# Reading an antibody interface with a DUF6883 protein

The target was a bacterial protein containing a DUF6883 domain, and the binder was an antibody Fv.

Target sequence: MRLPHAGGAYVPRGKVKGYLLSLSHPLGRSKARFFRGIGFDEQDAELLETELLRLAREGTVVERIPGDYGTKYIVRGGINTPAGERVSVTTVWLIETGQVRPRLVTAYPGEGSKGVE

Starting binder: VH: DVQLQESGPSLVKPSQTLSLTCSVTGDSITNGGWSWIRKFPGNRLEYMGYVTYYGIARYNPSLKSRISITRDTSKNQYYLDLNSVTTEDTATYYCANGNLYYWGQGTLVTVSA VL: DIVLTQSPATLSVTPGNSVSLSCRASQSVGSRLHWYQQKSHESPRLLIKFASTLQSGIPSRFSGSGSGTDFTLSINSVETEDFGMYFCQQSSQQPLTFGGGTKLEIK

Folding the sequences together gives this model.
């Protein structure tokens, strides 16, 4: 199963720099440790966004979670690190009720991503 | 402000193990991956491998049977061991972070009888 | 392994003139091509990442272009501190590989 409308997927402003790569964000720190640990520096925010958008298009929906304000899609796939390694990542996308474009909510290690493939 | 510094012997005999240490300051080695690179006489650079943020090593296949990269998080250091060296392993050895943005100063290791 | 071929091997230039250095990959690396400078007795210094992104602290006379297999490092109005070795490096796949280098020297 593929993410609906994946070609229109987007990453909200500040999601990468202010959350996924921010070691000071109280809810995002563990994700920042992961992404920095696989090589994404603050200077690589645009690259990480590009890889996450590719994952939205090419990844596999592993769970669909309907809710009051829209449907969340859990999408798993590989991203290429700055050092040329493919690492498994899990992403959460929200399609709000009445909208079509998936919006990135969060990202974190995929199954088996402790090892670099 | 991350800094890397190589240390170890400058002379190693053929068939011995070349062992180097990289000391990292300004960041914890658990926050990223860490690499070894060498530069041969004649300016050829070779990527040797790296250790991941959680301690698993990945090696250039050309060195896989001879190379070991390990770390000690309590000392904030990581290590290169290269077994069974020959004169062809004479090179300047560099430590660097995983994406090669920051490099140590390099250390020349000569393999000679 | 991805082979990177740099040309020319040596480039002689009078300060004030502009130069271009070439790097060709044996297969596409997309934009995952980086440029380093190495002066005598120093470690490599990152100049350009991802084909065209200037690293912080690098003078704007340096620029990069290209994608896929053909890449160029340009130095506008070469200064005396620019002489030394230049290497390209790919990060499209492991193992990471480097080009053979271009020596930039005073004419």
């Amino acid at each position: 199963m593929r993410l609906p409308h994946a070609g229109g997927a987007y990453v909200p402003r500040g999601k990468v720099k202010g959350y996924l790569l921010s070691l000071s964000h109280p809810l995002g720190r563990s994700k920042a440790r992961f992404f920095r640990g696989i090589g994404f520096d603050e200077q690589d925010a645009e690259l990480l966004e590009t890889e996450l958008l590719r994952l939205a298009r090419e990844g596999t929906v592993v769970e669909r979670i309907p809710g009051d304000y829209g449907t969340k899609y859990i999408v798993r796939g590989g991203i290429n690190t700055p050092a040329g390694e493919r690492v498994s990542v899990t992403t959460v996308w929200l399609i709000e009720t009445g909208q079509v474009r998936p919006r990135l909510v969060t990202a974190y290690p995929g199954e088996g991503s402790k090892g670099v493939e | 402000d991350v800094q890397l510094q190589e240390s170890g012997p400058s002379l190693v005999k053929p068939s011995q193990t070349l062992s180097l240490t990289c000391s990292v300051t300004g960041d914890s080695i658990t926050n990223g991956g860490w690499s070894w690179i060498r530069k041969f006489p004649g300016n050829r650079l070779e990527y040797m491998g790296y250790v991941t943020y959680y301690g698993i090593a990945r090696y250039n296949p050309s060195l896989k049977s001879r190379i070991s990269i390990t770390r000690d998080t309590s000392k904030n250091q990581y290590y290169l061991d290269l077994n069974s060296v020959t004169t062809e392993d004479t090179a300047t050895y560099y430590c660097a972070n995983g994406n090669l943005y920051y490099w140590g100063q390099g250390t020349l290791v000569t393999v000679s009888a | 392994d991805i082979v990177l071929t740099q040309s020319p091997a040596t480039l002689s230039v009078t300060p004030g003139n502009s130069v271009s250095l070439s790097c060709r990959a044996s297969q596409s690396v997309g934009s995952r091509l980086h440029w380093y400078q190495q002066k005598s007795h120093e470690s490599p210094r990152l100049l350009i990442k991802f084909a065209s992104t200037l690293q912080s602290g690098i003078p704007s006379r340096f620029s990069g272009s290209g994608s896929g297999t053909d890449f160029t490092l340009s130095i506008n109005s070469v200064e005396t501190e620019d002489f030394g070795m230049y290497f390209c490096q790919q990060s499209s796949q492991q193992p990471l590989t480097f080009g053979g280098g271009t020596k930039l020297e005073i004419k």

The site included a helical stretch around target G37 and I38, a polar patch at Q43 and D44, the helix bearing L47 and E51, a turn from N80 to E85, and the C-terminal tail. Binder residues are marked heavy or light, and unmarked residues belong to the target. Numbering is sequential along each chain and follows no antibody scheme.

All structures and binding changes here were predicted by computation, and none was measured. Each variant was compared with the working design, the best found up to that point.

## 1. Heavy Y54G + light Q94A

With heavy Y54G + light Q94A in place, the binder was predicted to underperform the starting design. Heavy Y54 had lain against the target's tail, hydrogen bonding to the backbone of K114 and V116. Light Q94 had bonded to the A83 backbone and rested on E85. The variant could not be placed reliably, perhaps because shortening both side chains removed these holds. Neither mutation was kept.

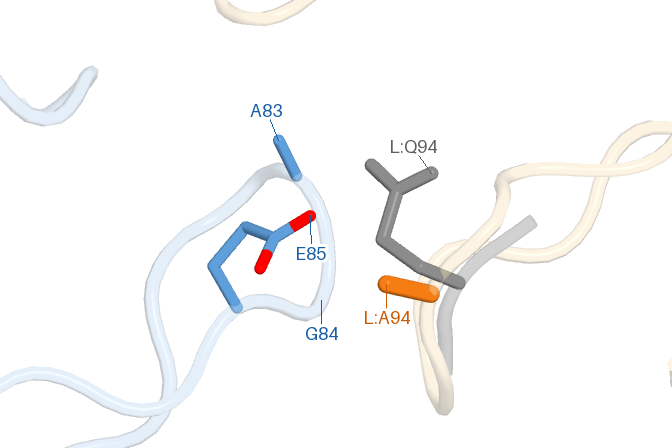
Light Q94A beside target A83, G84 and E85, with the old side chain gray, the new one orange and target residues blue. Throughout, dashed lines are the polar contacts of just the one model drawn; some don't hold up in repeat predictions, and the text doesn't count them.

## 2. Heavy Y53F + light S91D

Once heavy Y53F + light S91D was introduced, predicted binding became much weaker. Heavy Y53 had leaned on G37 and I38, while light S91 hydrogen bonded to the backbone of P82 and G84. No dependable complex emerged. Phenylalanine preserved the ring, so a charged aspartate near backbone carbonyls seemed the likelier problem, although the two were not tested separately.

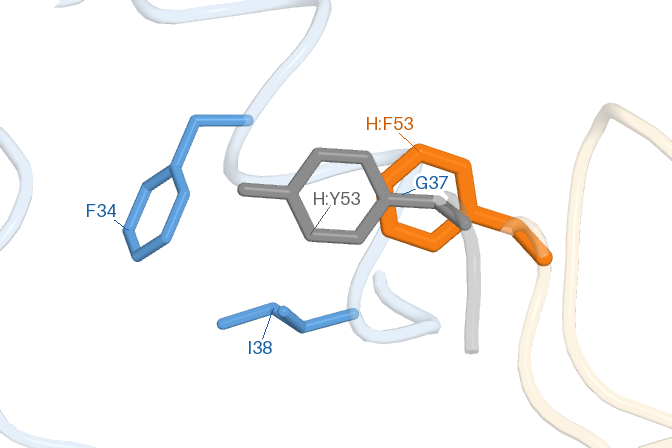
Heavy Y53F with target F34, G37 and I38.

## 3. Heavy N31D + light L96V

On this prediction, heavy N31D + light L96V would make binding far weaker. Heavy N31 had only grazed R33, R36 and G37, and light L96 had just reached A83. Such faint contacts did not explain the loss, and the variant's placement was uncertain.

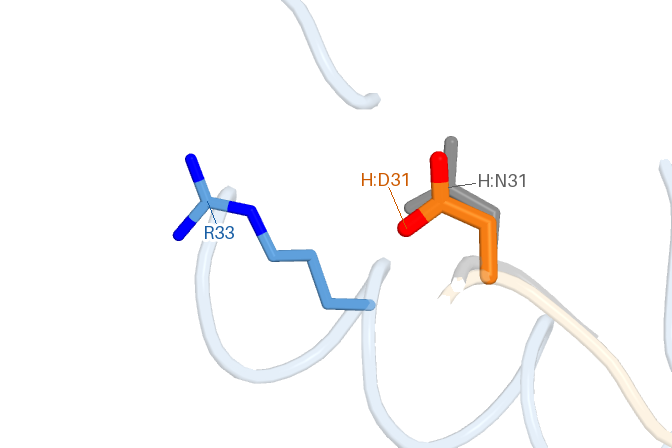
Heavy N31D near target R33.

## 4. Heavy N31W + light K49S

Heavy N31W + light K49S was worth a look because it sharply impaired computed binding. Light K49, a framework residue, had hydrogen bonded to Q43, a distance serine probably could not span. Tryptophan may also have crowded the helix beside heavy 31, but there was no trustworthy structure to check either idea.

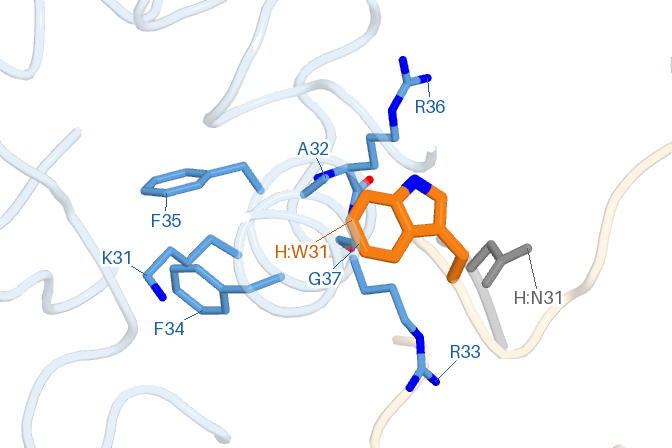
Heavy N31W, overlaid on the earlier design's pose, against target K31 through G37.

## 5. Heavy Y102W + light Q94R

So, heavy Y102W + light Q94R versus the working design: the variant was predicted to bind more weakly. Heavy Y102 had skimmed D41 and Q43, and light Q94 had engaged A83 and E85. Arginine near a glutamate might look attractive, but a salt bridge also needs suitable geometry, and the complex was too uncertain to show one.

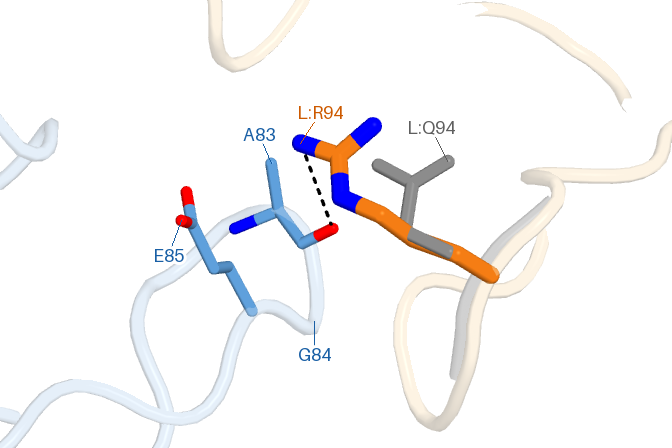
Light Q94R beside target A83, G84 and E85.

## 6. Light S91G + light L96I

Light S91G + light L96I: a far worse binder in the model. Both positions faced the target's turn, light S91 bonding to P82 and G84 and light L96 brushing A83. Glycine removed a hydroxyl and may have loosened CDR-L3, though no clear binding arrangement was found.

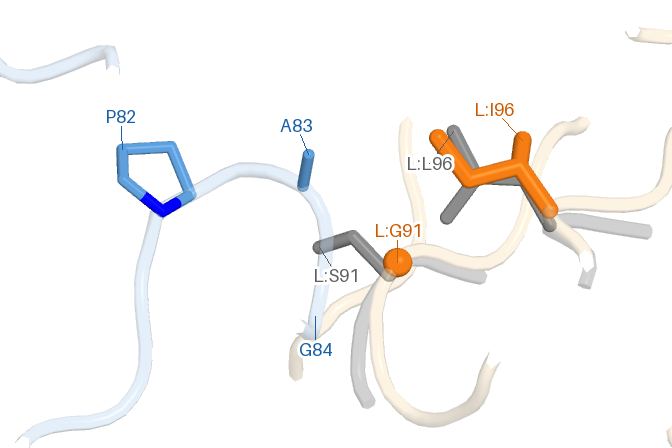
Light S91G + light L96I at target P82, A83 and G84.

## 7. Heavy N99D + light S92V

With heavy N99D + light S92V in place, the binder was expected to fall far short of the working design, still the starting sequence. Heavy N99 had sat at the fringe of G39, D44 and P82, and light S92 at the fringe of G84. The new contacts were unresolved, but repulsion between the added aspartate and target D44 was one plausible cost.

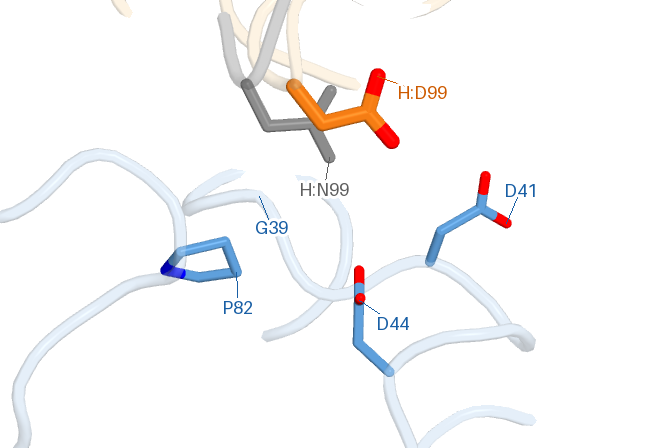
Heavy N99D, overlaid on the earlier design's pose, among target G39, D41, D44 and P82.

## 8. Heavy T52R + light V29I

Once heavy T52R + light V29I was introduced, predicted binding became much tighter. Neither original residue had touched the target consistently. Heavy R52 now reached E85, lying against it and forming a salt bridge, while light I29 still made no steady contact.

Nearby, heavy Y50 shifted its packing from E85 to A83, heavy Y53 gained F34, heavy I56 met K114, and light Q94 came off E85. The new charge pair was the likeliest cause of the gain, although an indirect effect of light I29 could not be excluded. This variant became the working design.

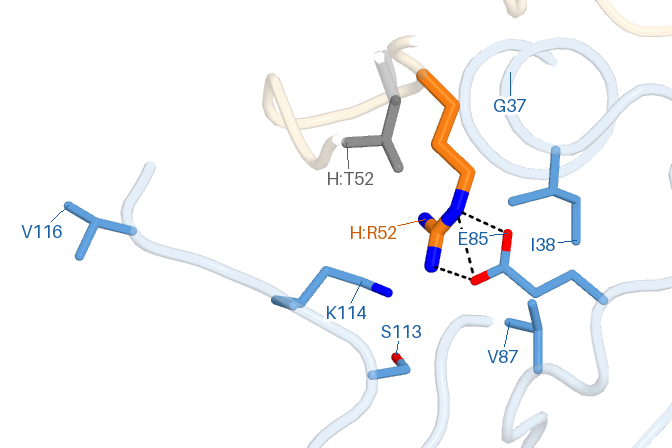
Heavy T52R with surrounding target residues including I38, E85 and V87.

## 9. Heavy Y54S + light F50M

On this prediction, heavy Y54S + light F50M would weaken binding. Serine gave up heavy Y54's contact with K114, whereas light M50 still rested on L47. Hydrogen bonds from light K49 to Q43 and light S92 to N80 also disappeared, and new packing at L23 and E85 apparently did not compensate.

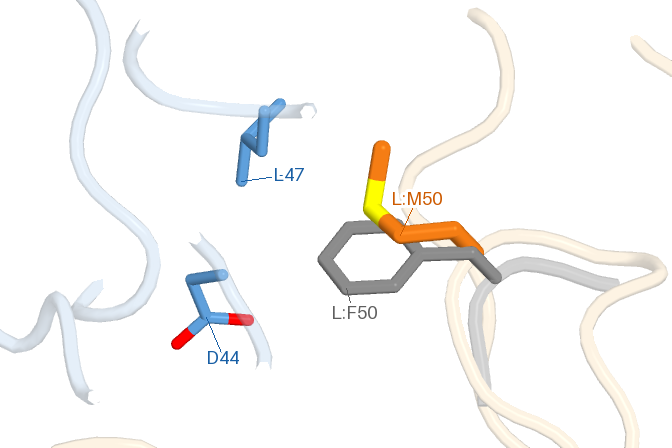
Light F50M beside target D44 and L47.

## 10. Heavy Y50R + heavy R58H

Heavy Y50R + heavy R58H deserved a look because it impaired modelled binding. In the working design, heavy Y50 touched A83 and hydrogen bonded to E85, while heavy R58 formed a salt bridge with E85. Heavy R50 made its own bridge but lost A83, and heavy H58 scarcely reached the glutamate. The pair seemed to relocate a salt bridge at the cost of packing and backbone hydrogen bonds along the turn.

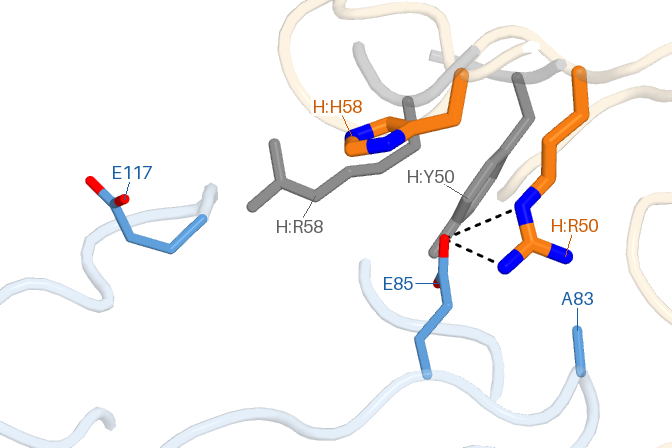
Heavy Y50R + heavy R58H with target A83, E85 and E117.

## 11. Light R32G + light L96F

So, light R32G + light L96F versus the working design: predicted binding was far weaker. Light R32 had tied two parts of the target together, pairing with E51 and hydrogen bonding to the backbone of N80 and T81. Glycine had no side chain to do either, and light F96 may have been too bulky against A83. The model found no convincing complex.

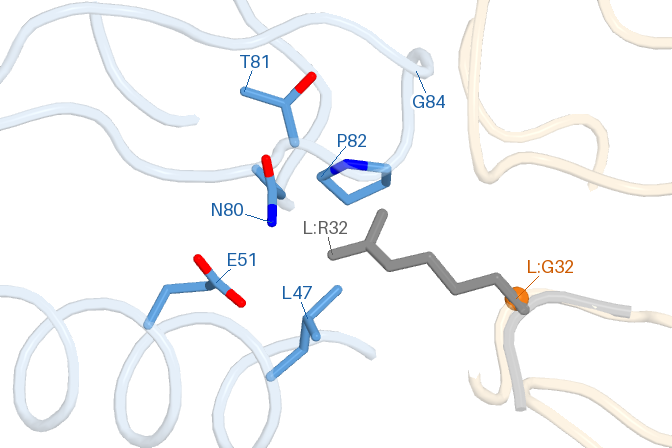
Light R32G with target residues including E51, N80 and T81.

## 12. Heavy N31H + heavy Y101N

Heavy N31H + heavy Y101N: essentially no change in predicted binding. Heavy N31 had been marginal, but heavy Y101 had covered Q43 and D44 and hydrogen bonded to the latter. Neither replacement held a steady contact, and heavy Y102 lost its bond to Q43, while light Q94 regained E85. The lost contacts may have contributed less than their appearance suggested. The working design stayed as it was.

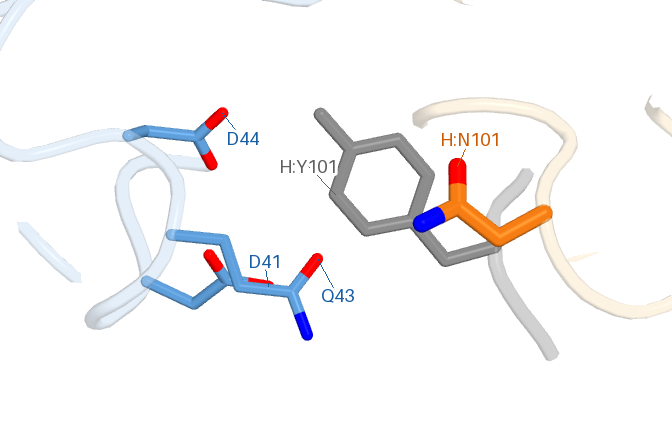
Heavy Y101N near target D41, Q43 and D44.

## 13. Heavy G32Q + heavy R52G

With heavy G32Q + heavy R52G in place, the binder greatly underperformed the working design in the model, and its position became uncertain. Glycine removed heavy R52's salt bridge to E85, so the result fitted the idea that this bridge mattered. However, glutamine also added bulk at heavy 32, close to R36 and G37, and could have shared the blame.

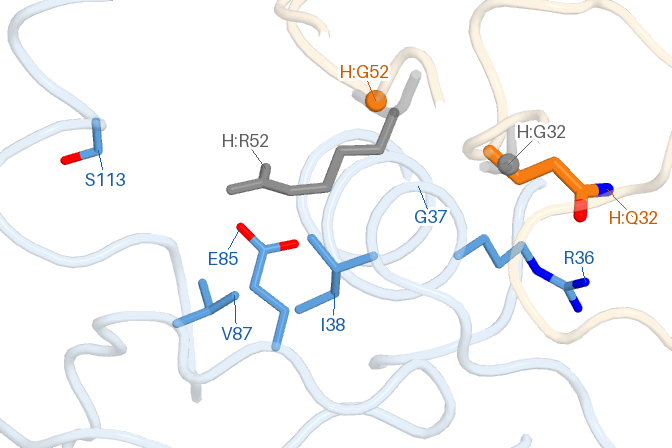
Heavy G32Q + heavy R52G with target residues including R36, G37 and E85.

## 14. Heavy Y53K + light R32N

Once heavy Y53K + light R32N was introduced, computed binding became far weaker. Heavy Y53's ring had lain across R33, F34 and G37, and light R32 had bridged to E51. No reliable structure resulted, but asparagine, short and neutral, could not reproduce that bridge. Both variants lacking light R32 had fared very poorly, each alongside another mutation.

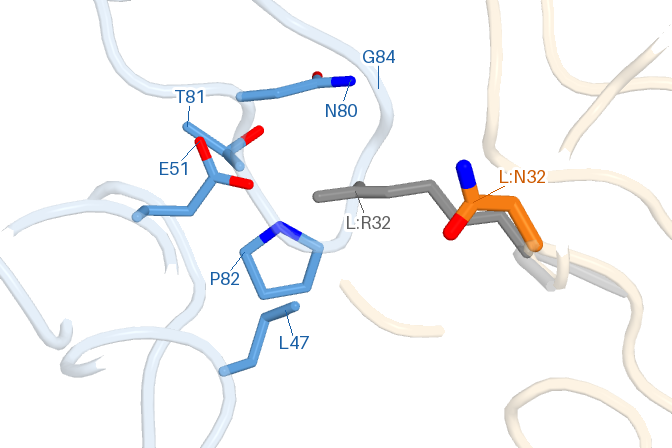
Light R32N, overlaid on the earlier design's pose, near target L47, E51, N80 and T81.

## 15. Heavy Y54K + light L96I

On this prediction, heavy Y54K + light L96I would make binding stronger. The mutated residues explained little: heavy K54 lost the tyrosine's contact with K114, and light I96 touched A83 as leucine had. The benefit may have been indirect, since heavy N99 gained a hydrogen bond to D41, heavy N31 met L23 and light Q94 settled against E85.

Both mutations entered the working design. Tolerance of light I96 here also cast suspicion on light S91G in variant 6.

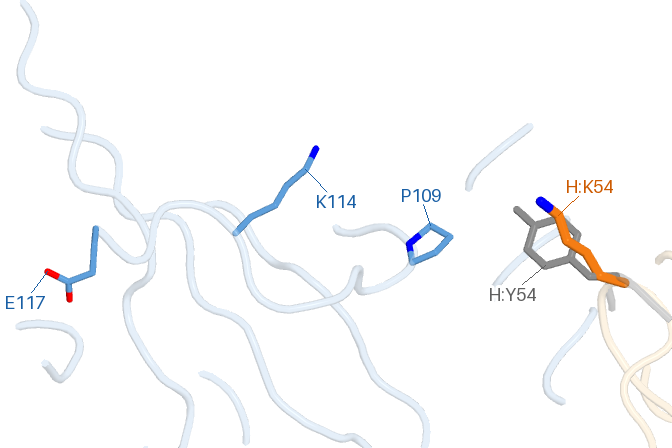
Heavy Y54K with target P109, K114 and E117.

## 16. Heavy G33E + light I96M

Heavy G33E + light I96M was worth examining because it reduced predicted binding. Heavy E33 reached I38 and G39, where glycine had only skirted the helix, and light M96 kept A83. However, heavy N31, heavy Y50 and heavy R52 lost their packing against L23, A83 and E85, respectively. Making room for glutamate may have disturbed more useful contacts than it added.

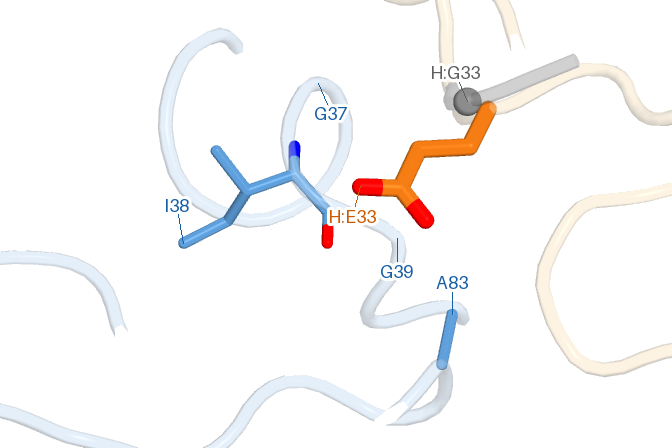
Heavy G33E among target G37, I38, G39 and A83.

## 17. Heavy R58N + light Q93G

So, heavy R58N + light Q93G versus the working design: the variant was expected to bind more weakly. Heavy N58 lost the arginine's salt bridge and packing with E85, while light 93 remained at the edge of G84. As in variant 10, a shorter residue at heavy 58 accompanied a decline, suggesting that reach and positive charge mattered there.

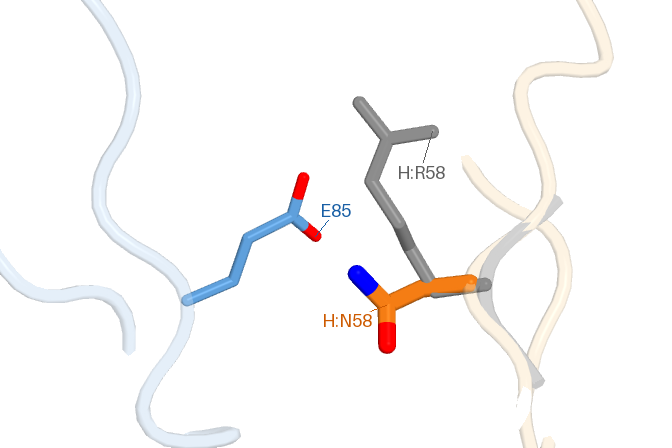
Heavy R58N beside target E85.

## 18. Heavy G32N + heavy Y53R + light F50I

Heavy G32N + heavy Y53R + light F50I: a better binder by prediction. Heavy R53 kept the tyrosine's packing against F34 and G37 and its backbone hydrogen bond to G37, and added a salt bridge to E117. Arginine can fill both roles because its charged tip sits on a long hydrocarbon stem.

Heavy N32 made only glancing contacts, and light I50 preserved the hydrophobic contact with L47. Some packing at L23, D44 and E85 was lost. The new bridge plausibly outweighed this, though no mutation was isolated. All three were kept.

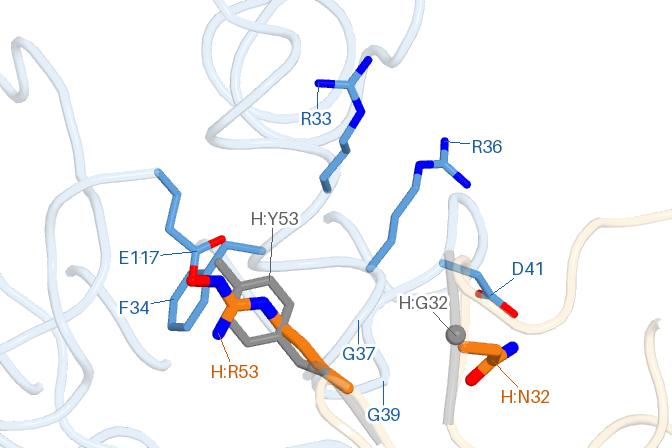
Heavy G32N + heavy Y53R with target residues including F34, G37, D41 and E117.

## The final design and what the target favored

Variant 18 was the best overall, predicted to bind far better than the start. It carried heavy G32N + T52R + Y53R + Y54K and light V29I + F50I + L96I.

Final binder: VH: DVQLQESGPSLVKPSQTLSLTCSVTGDSITNNGWSWIRKFPGNRLEYMGYVRRKGIARYNPSLKSRISITRDTSKNQYYLDLNSVTTEDTATYYCANGNLYYWGQGTLVTVSA VL: DIVLTQSPATLSVTPGNSVSLSCRASQSIGSRLHWYQQKSHESPRLLIKIASTLQSGIPSRFSGSGSGTDFTLSINSVETEDFGMYFCQQSSQQPITFGGGTKLEIK

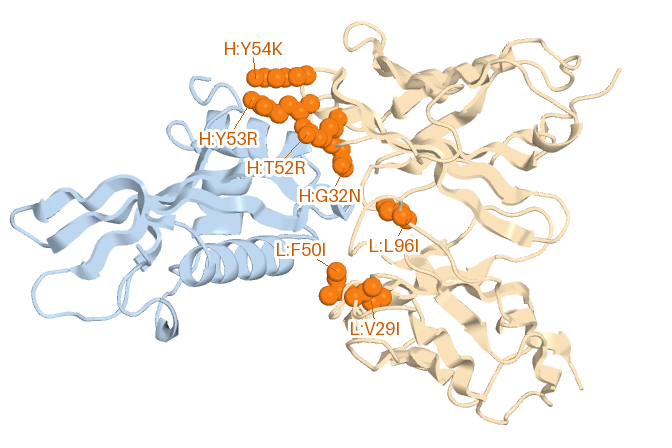
The final complex, with the target pale blue, the binder pale orange and side chains that differ from the start as orange spheres.

The predictions favored long, positive side chains facing the target's glutamates. Heavy R52 and heavy R58 paired with E85, and light R32 with E51. Heavy R53 paired with E117, as did heavy K54 in the final complex.

Around these charges, the favored design placed hydrophobic side chains at light 50 against L47 and at heavy 50 and light 96 against A83. Light S91, light S92 and light Q94 hydrogen bonded along the turn. Heavy N99 bonded to D41 and D44, and light K49, light Q55 and heavy Y102 to Q43, whereas heavy Y101 appeared replaceable.

The predictions argued against shortening the arginines at heavy 52, heavy 58 and light 32, replacing light S91, or adding acidic residues at this largely acidic site. Because mutations always came in groups, each of these preferences remained an inference.